The target was 2-amino-4-hydroxy-6-hydroxymethyldihydropteridine pyrophosphokinase from Pseudomonadota, an enzyme of folate biosynthesis, and the binder was a 70-residue minibinder.

Target sequence: MKSQILIGCGSNLKNPLFQLSKALHLLSAKNYITLYAMSPIYITEPLGYRKQADFFNCVISIKTRVKAHSLLKTLLNIEKKMGRTRLFKNAPRVIDLDLLLFRHEKKIISRFPYLSLPHPEMLHRKFVLQPISDLDTYIKIPGKRALYCHLKNTYNQEIKKSHKKIRLPFKSLCRNSR

Starting binder sequence: MKELIKEYKKELKDAKKEVKKLKKRRREFLETFIANFEDLLEDAENGEVSEEELEEPMAEFMELFVEFAQ

Predicted complex (target, then binder):
């Protein structure tokens, strides 16, 4: 695991594949962000609000010269630009961009809104853990057990791998993951 | 279906011509953005996306394309 910075991406509105592509291009347009790799896209049934469409989720790996707090502000600004709504928990979302890991950092990076690293919800979500495993099976999550231990605990969560793919802006496809 | 999709494909072909005059990094960035939207048009041709579902994404695509091309 070299300099792993992971972002969870999800959408269930307004053609989710297009919204994911849009978000990736907005991220890659930042001169301080390089997209490095992208997981397969997974389809999950919505939680809480049963009358919404399925979620499309993936995880991306990036490189950046800015600190975690600055990256979080970038993610929040992109979500706002894309029209994210926060009506209720698990409400339909045009885009979610969640900072999951920032290298080896174990700290609170924001109090308003609250966020700590590693992302507190990631270890309980199969639609996050499976994409991370696809990117790096042996990734080390600061202060946590091996990834496979957490993934086993999500055995009752159903996800389906999508055969659809999003083409990454040119920089993210330059490296093979191992 | 076929009439609207043909119109959008023509607009994307024109966009491709415009981006060929850009420097390599920006050109390749925009070519990828166009290709992702072309994949959406293919889904619509295959019946996986309706024509009504294309209008908002097409407008959003064109707005961002202009922004990125500047």
């Amino acid at each position: 695991m070299k300099s792993q910075i992971l972002i969870g991406c999800g959408s269930n509105l307004k053609n989710p594949l297009f919204q994911l592509s849009k978000a990736l291009h907005l991220l890659s347009a930042k001169n301080y962000i390089t997209l490095y790799a992208m997981s397969p896209i997974y389809i999950t049934e919505p939680l809480g609000y049963r009358k919404q469409a399925d979620f499309f989720n993936c995880v991306i790996s990036i490189k950046t010269r800015v600190k975690a707090h600055s990256l979080l502000k970038t993610l929040l600004n992109i979500e706002k630009k894309m029209g994210r709504t926060r009506l209720f928990k698990n409400a339909p979302r045009v885009i979610d961009l969640d900072l999951l890991l920032f290298r080896h950092e174990k700290k609170i990076i924001s109090r308003f809104p609250y966020l700590s690293l590693p992302h507190p919800e990631m270890l309980h979500r199969k639609f996050v853990l499976q994409p991370i495993s696809d990117l790096d099976t042996y990734i080390k999550i600061p202060g946590k057990r091996a990834l496979y231990c957490h993934l086993k605990n999500t055995y009752n969560q159903e996800i389906k791998k999508s055969h659809k793919k999003i083409r990454l802006p040119f920089k993210s496809l330059c490296r093979n993951s191992r | 279906m076929k009439e609207l999709i043909k119109e959008y494909k023509k607009e994307l072909k024109d966009a491709k011509k415009e981006v060929k005059k850009l420097k390599k990094r920006r050109r390749e960035f925009l070519e990828t953005f166009i290709a992702n939207f072309e994949d959406l048009l293919e889904d619509a041709e295959n019946g996986e996306v309706s024509e009504e579902e294309l209008e908002e994404p097409m407008a959003e695509f064109m707005e961002l394309f202009v922004e990125f091309a500047q």

The site on the target centred on a helix running from Leu17 to Ala29, flanked by loops at Lys14–Asn15, Lys30–Asn31 and Lys164–Phe170, with Lys81 at one edge. It was both greasy and basic: Phe18, Leu26, Leu168, Pro169 and Phe170 offered nonpolar surface, while Lys14, Lys22, Lys81, Lys164 and Arg167 carried positive charge. The starting binder met it mainly with its second and third helices, placing Phe29, Phe33, Phe37, Phe61 and Phe68 among the nonpolar patches and Asp39, Asp43, Glu48, Glu56, Glu60 and Glu67 opposite the basic residues. Structures and binding outcomes alike were computed from predicted interfaces; nothing here has been measured. Each variant was compared with the parent sequence, meaning the best design so far, and its swaps were kept only if computed binding rose.

The first variant combined F33H, D39Q and E60R, and computed binding went down sharply. In the parent sequence, Phe33 lay against target His25 and hydrogen-bonded to it through its own backbone, Asp39 formed a salt bridge with Arg167, and Glu60 paired with Lys22, hydrogen-bonded to Gln19 and touched Phe18. With the swaps, no dependable placement of the binder was predicted, so the new contacts cannot be read. A likely contributor was charge, since E60R set a positive side chain near Lys22.

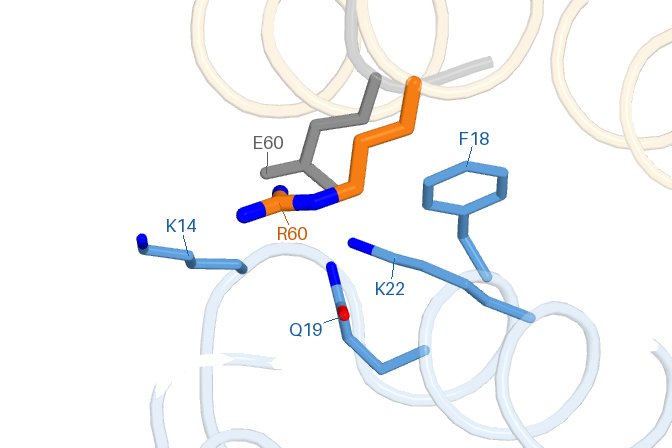
E60R laid onto the earlier design's pose, with the old side chain in gray, the new one in orange and target residues Lys14, Phe18, Gln19 and Lys22 in blue. In every panel, a dashed line is a polar contact in that particular model; the text follows the consensus of the predictions, so the two can differ.

In the next variant, T32A was the only swap, and computed binding again dropped a long way. Thr32, on the second helix, had rested against Arg167, Leu168 and Pro169 of the target; Ala32 kept only Arg167. The smaller side chain probably left part of that loop uncovered.

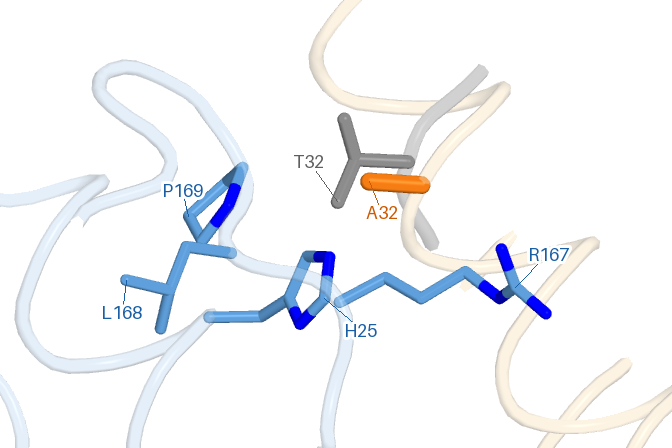
T32A beside target residues His25, Arg167, Leu168 and Pro169.

F61Y, also made alone, came third, and it too lowered computed binding greatly. Phe61 on the third helix had sat against target Phe18, whereas Tyr61 held no lasting contact with the target. Binder Phe33 now touched Phe18, but Phe29 lost Ser28 and Pro169, and Phe68 lost His25. The added hydroxyl was perhaps poorly suited to a nonpolar contact.

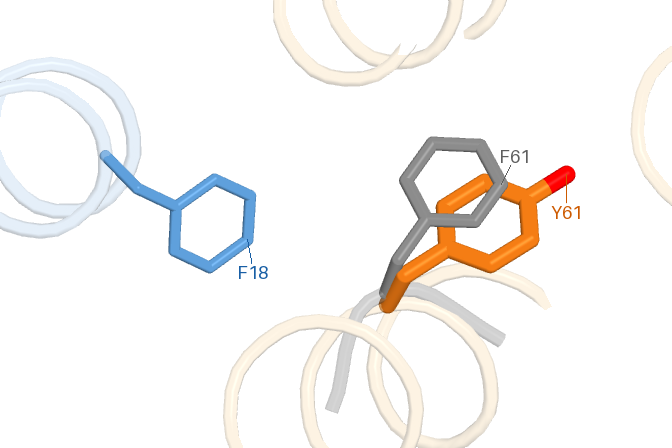
F61Y beside target residue Phe18.

A triple variant followed, with R25E, F33M and E60V. Computed binding went down heavily, and the predicted complex had no trustworthy arrangement. In the parent sequence Arg25 lay on target Phe170, Phe33 on His25, and Glu60 between Phe18 and Lys22. Valine at position 60 could not form the salt bridge with Lys22, which may have contributed, but the three effects cannot be separated.

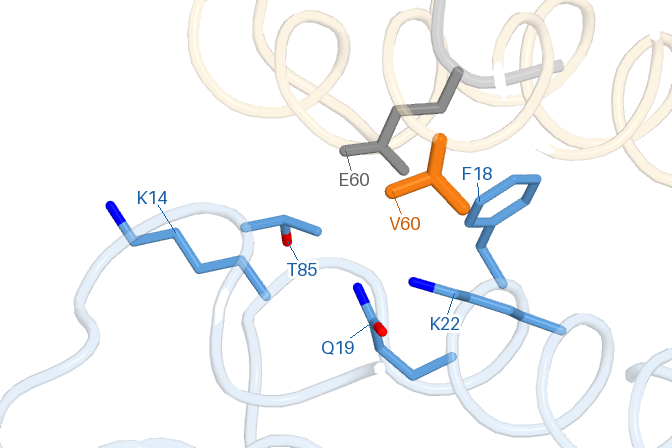
E60V beside target residues Lys14, Phe18, Gln19, Lys22 and Thr85.

The fifth variant carried E67Y alone. Computed binding went down, plainly but less severely than in the variants before it. Glu67, on the third helix, had formed a salt bridge with target Lys81, and Tyr67 made only marginal contact there. New contacts from Phe33 to Phe18 and from the backbone of Ala35 to Arg167 did not make up the difference. The loss of a negative charge opposite a lysine is the simplest explanation.

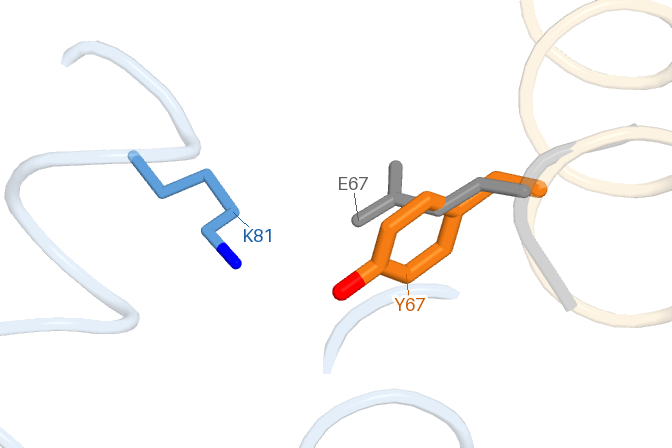
E67Y beside target residue Lys81.

F29N, T32A and F61Y were then combined, and computed binding fell, again plainly rather than drastically. Phe29 had covered His25, Ser28, Ala29 and Pro169; Asn29 instead hydrogen-bonded to Ser28 and to the backbone of His25. Arg25 gained hydrogen bonds to the backbone of Ser28 and Ala29. Ala32 lost Pro169, and Tyr61 once more lacked a lasting contact. The drop was smaller than for T32A or F61Y alone, so F29N may have offset some of the damage, though no variant tested it by itself.

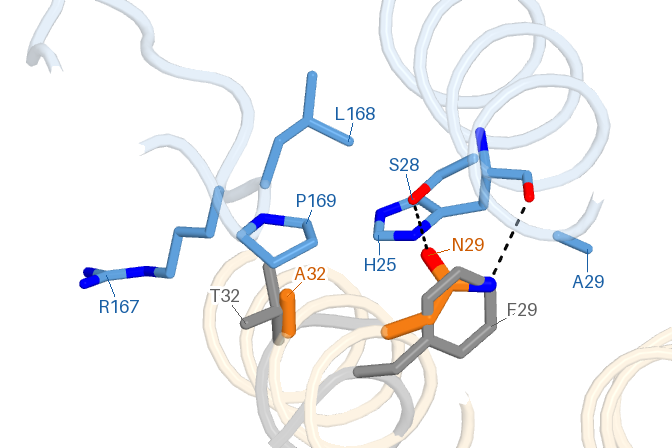
F29N and T32A beside target residues His25, Ser28, Ala29, Arg167, Leu168 and Pro169.

With F37L as its single swap, the seventh variant showed a large decrease in computed binding. Phe37 had lain against target Phe18 from the second helix. No reliable pose was predicted for Leu37, so its contacts cannot be compared, but the loss of an aromatic ring facing another is a plausible cause.

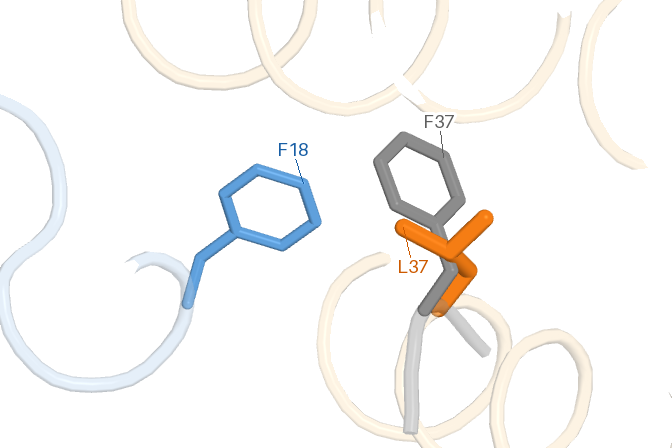
F37L beside target residue Phe18.

R25F, D43N and F68W made up the eighth variant, for which computed binding was far lower. Before the swaps, Arg25 touched Phe170, Asp43 formed a salt bridge with Lys164, and Phe68 covered His25 and Leu26. Afterwards the prediction gave no settled interface. Asn43, being neutral, could not keep the salt bridge, but the share of each swap remains unknown.

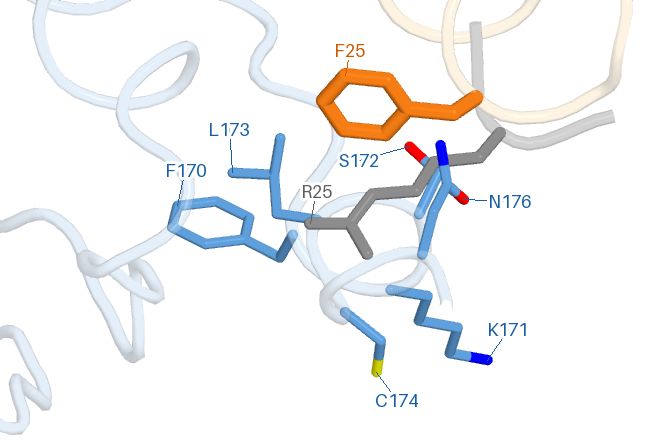
R25F beside target residues Phe170, Lys171, Ser172, Leu173, Cys174 and Asn176.

The ninth variant brought together R25E, F37L and E56Q, and computed binding declined strongly. Here the contacts were readable. Glu25 lost its hold on the target, Leu37 still touched Phe18, and Gln56 gave up the salt bridge that Glu56 had made with Lys14, leaving a faint contact with Gln19. Thr32 gained a hydrogen bond to His25, and Phe33 reached Phe18 and Lys22, yet Phe29 lost Ser28 and Pro169, and Asn36 lost Ser21. Reduced charge pairing with Lys14 probably counted against the variant.

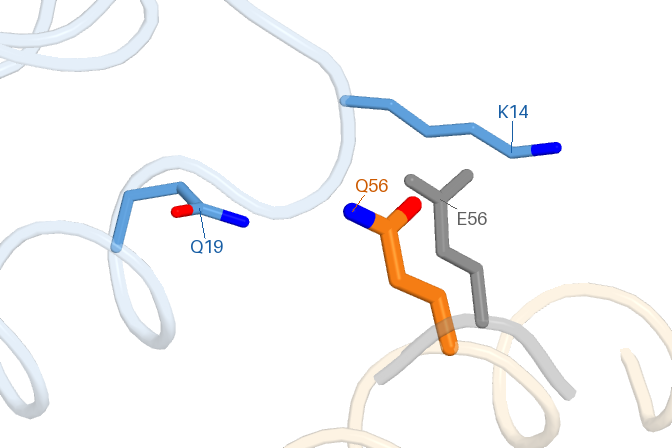
E56Q beside target residues Lys14 and Gln19.

R25F returned in the tenth variant, now with D39I and F68D, and computed binding was again much reduced. The parent contacts at stake were Arg25 on Phe170, the Asp39 salt bridge with Arg167, and Phe68 on His25 and Leu26. No pose could be relied on after the swaps. Isoleucine could not replace the charge of Asp39 opposite Arg167, which is one possible reason among several.

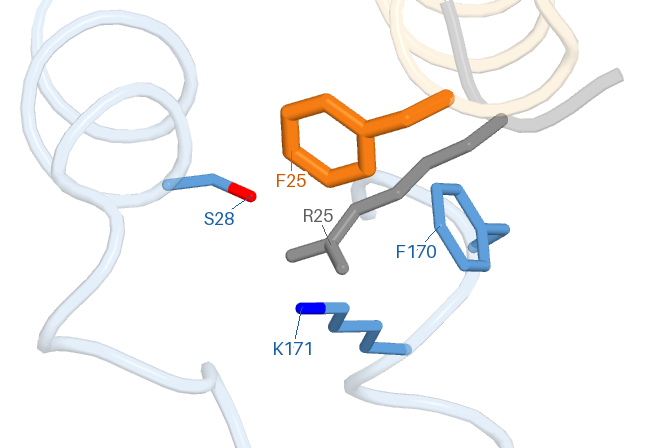
R25F laid onto the earlier design's pose, beside target residues Ser28, Phe170 and Lys171.

The eleventh variant held one swap, P57T, near the start of the third helix. Computed binding went up clearly, and P57T was carried into the parent sequence. Thr57 kept the contact with target Phe18 that Pro57 had made. Around it, Phe33 also came to rest on Phe18, and Glu53 gained a hydrogen bond and close contact with Asn15. Those neighbouring gains, rather than a new contact from Thr57 itself, may explain the improvement.

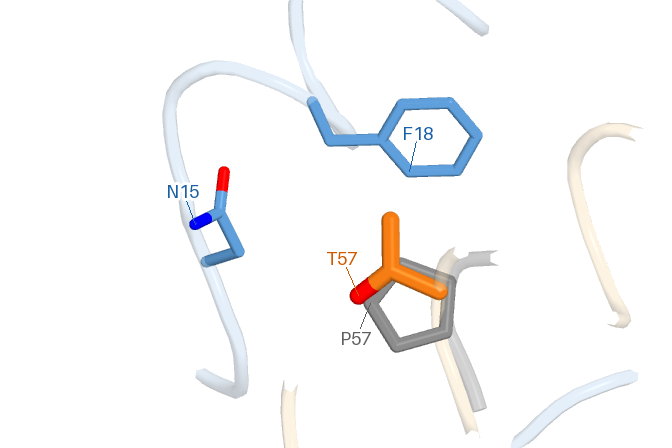
P57T beside target residues Asn15 and Phe18.

On this new parent sequence, F29N, D43S and E60G were tried together, and computed binding fell far below it. Phe29 had covered His25, Ser28, Ala29 and Pro169, Asp43 had paired with Lys164, and Glu60 had formed salt bridges with Lys22 and Arg86. The predicted complex was too uncertain to show what replaced them. D43S and E60G both removed negative charge facing basic residues, a likely handicap.

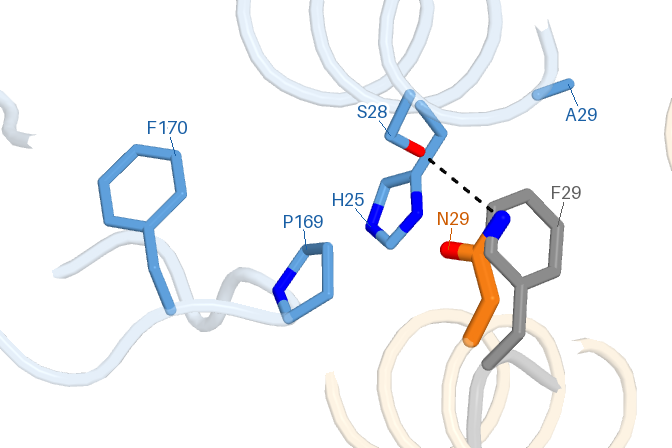
F29N beside target residues His25, Ser28, Ala29, Pro169 and Phe170.

E28L, F29N and L64T formed the thirteenth variant. Computed binding rose clearly, and all three swaps joined P57T in the parent sequence. Leu28, like Glu28, only grazed Phe170. Asn29 gave up Ala29 and Pro169 but hydrogen-bonded to both the side chain and the backbone of His25. Thr64 stayed against Lys22 and added a hydrogen bond to it. Arg25 now hydrogen-bonded to the backbone of Ser28, Lys30 and Ile33, while the backbone bond from Phe33 to His25 and the contact of Ala35 with Arg167 disappeared. The added polar contacts probably outweighed these losses, but the credit cannot be divided among the three swaps.

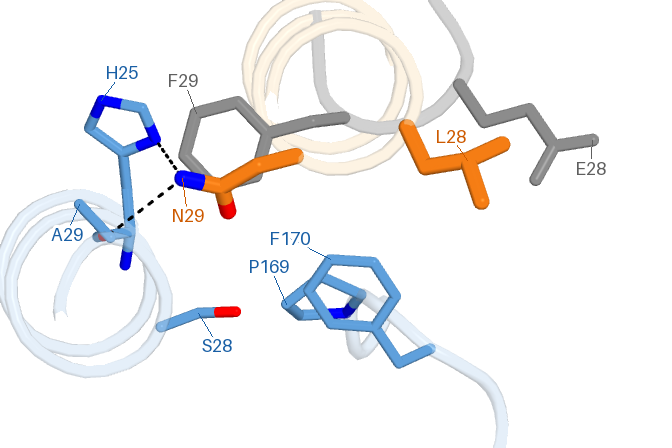
E28L and F29N beside target residues His25, Ser28, Ala29, Pro169 and Phe170.

Next came R25S, L28I and F33V, with a steep fall in computed binding. Ser25 lost every lasting contact, including the three backbone hydrogen bonds of Arg25. Ile28 gained Pro169, but Val33 kept only His25 where Phe33 had also covered Phe18 and Lys22. Elsewhere, Asn29 lost Ser28, Leu30 lost His25 and Asn36 lost Ser21. The shorter side chains at positions 25 and 33 presumably reached less of the target.

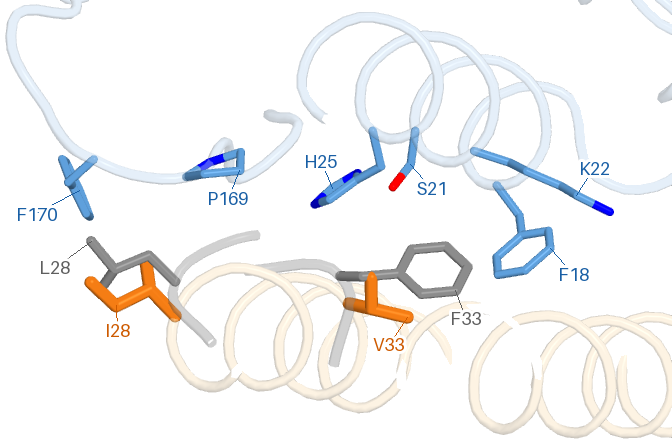
L28I and F33V beside target residues Phe18, Ser21, Lys22, His25, Pro169 and Phe170.

The fifteenth variant contained L28V, T57Y and E60T, and its computed binding was far below that of the parent sequence. Val28 gained Pro169. Tyr57 left Phe18 for Lys14 and Asn15, with a hydrogen bond to the backbone of Asn15, while Glu53 lost its own contacts with Asn15. Thr60 still touched Phe18 and Lys22 but made neither the hydrogen bond to Gln19 nor the salt bridge with Lys22. That missing charge pair is a reasonable partial explanation.

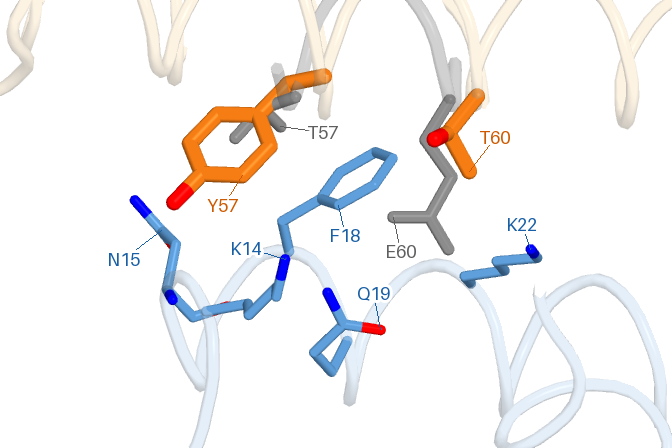
T57Y and E60T beside target residues Lys14, Asn15, Phe18, Gln19 and Lys22.

Three swaps on the third helix, F61L, E67F and F68W, were then made together, and computed binding went down severely. In the parent sequence Phe61 touched Phe18, Glu67 paired with Lys81, and Phe68 covered His25, Leu26 and Ala29. The prediction did not settle on a pose, so the fate of these contacts is unknown. Phe67 could not have kept the salt bridge, which fits the loss seen with E67Y.

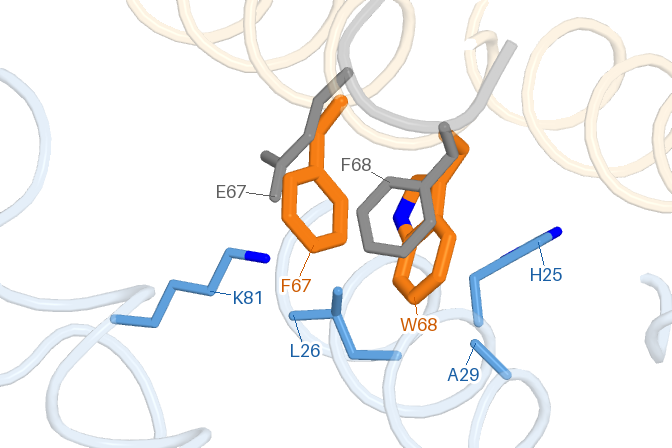
E67F and F68W beside target residues His25, Leu26, Ala29 and Lys81.

F33Y, A35V and E60P were combined in the seventeenth variant, and computed binding again fell a long way. Tyr33 kept Lys22 and His25 but lost Phe18. Val35 gained contact with Arg167. Pro60 still touched Phe18 and hydrogen-bonded to Lys22 through its backbone, but the salt bridge and the bond to Gln19 were gone. Asn29, Asn36 and Phe68 also lost contacts with Ser28, Arg167 and Leu26 respectively. Losing the charge at position 60 was again a probable factor.

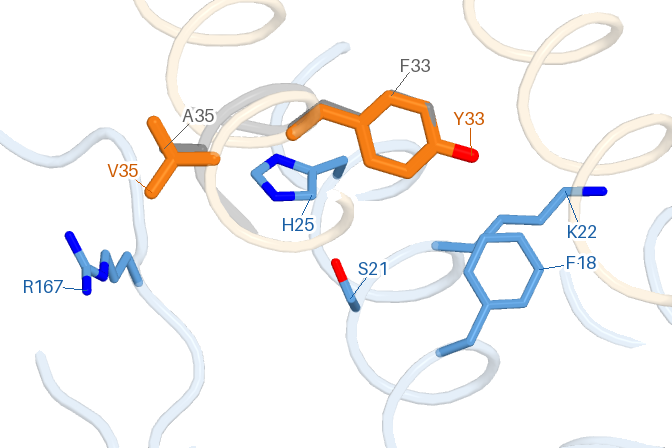
F33Y and A35V beside target residues Phe18, Ser21, Lys22, His25 and Arg167.

The last variant made the single swap F61I, and computed binding dropped greatly. Phe61 had lain against Phe18; with Ile61 no dependable pose emerged. Isoleucine is nonpolar but not aromatic, so greasiness alone was apparently not enough here.

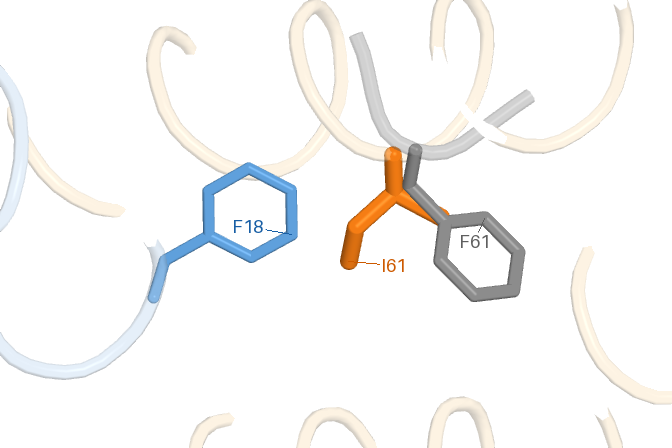
F61I beside target residue Phe18.

The best design overall was therefore the parent sequence reached with the thirteenth variant, carrying P57T, E28L, F29N and L64T. Its computed binding was far above that of the starting binder, and its interface was predicted with confidence.

Final binder sequence: MKELIKEYKKELKDAKKEVKKLKKRRRLNLETFIANFEDLLEDAENGEVSEEELEETMAEFMETFVEFAQ

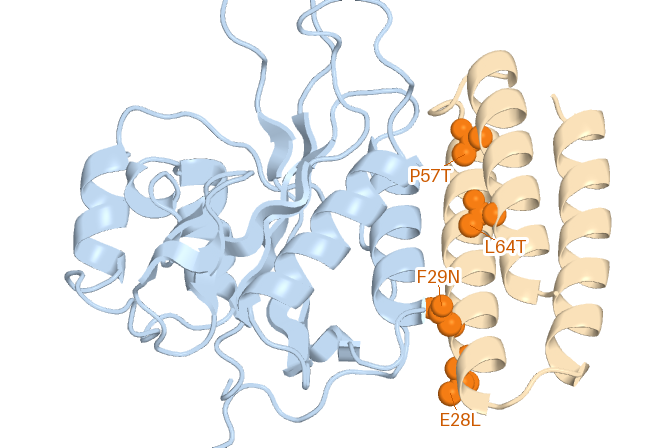
The whole final complex, with the target in pale blue, the binder in pale orange, and the side chains that differ from the start shown as orange spheres.

Taken together, the predictions favored a binder that met this target with aromatic side chains at its centre and acidic ones around them. Phe18 was the main nonpolar anchor. Position 61 called for phenylalanine: tyrosine and isoleucine each failed alone, and leucine failed in company. Phe37 also appeared important, since F37L alone was costly. Phe33 and Phe68 looked worth keeping, although every swap there was made alongside others.

The basic residues favored negative partners. The clearest case was Glu67 opposite Lys81, where tyrosine alone lowered computed binding. Glu60 opposite Lys22 was replaced by five different residues, always in combinations that fared badly, so its importance is likely but not isolated. The same caution applies to Asp39 with Arg167, Asp43 with Lys164 and Glu56 with Lys14.

Polar side chains of modest size suited several places between these groups. Thr32 was needed against the Arg167–Pro169 loop, as alanine was too small. Threonine at position 57 was favored over proline on its own evidence, while tyrosine there appeared only in a poor combination. Asn29 and Thr64 belonged to a favorable set and made hydrogen bonds to His25 and Lys22, but Asn29 also appeared in two variants that fell, so its value seems to depend on its surroundings. Arg25 was best left in place in the final design, where it hydrogen-bonded to the target's backbone, though its swaps were never tested alone. The predictions advised most strongly against trimming Thr32, changing Phe37 or Phe61, and giving up the negative charge that faces Lys81.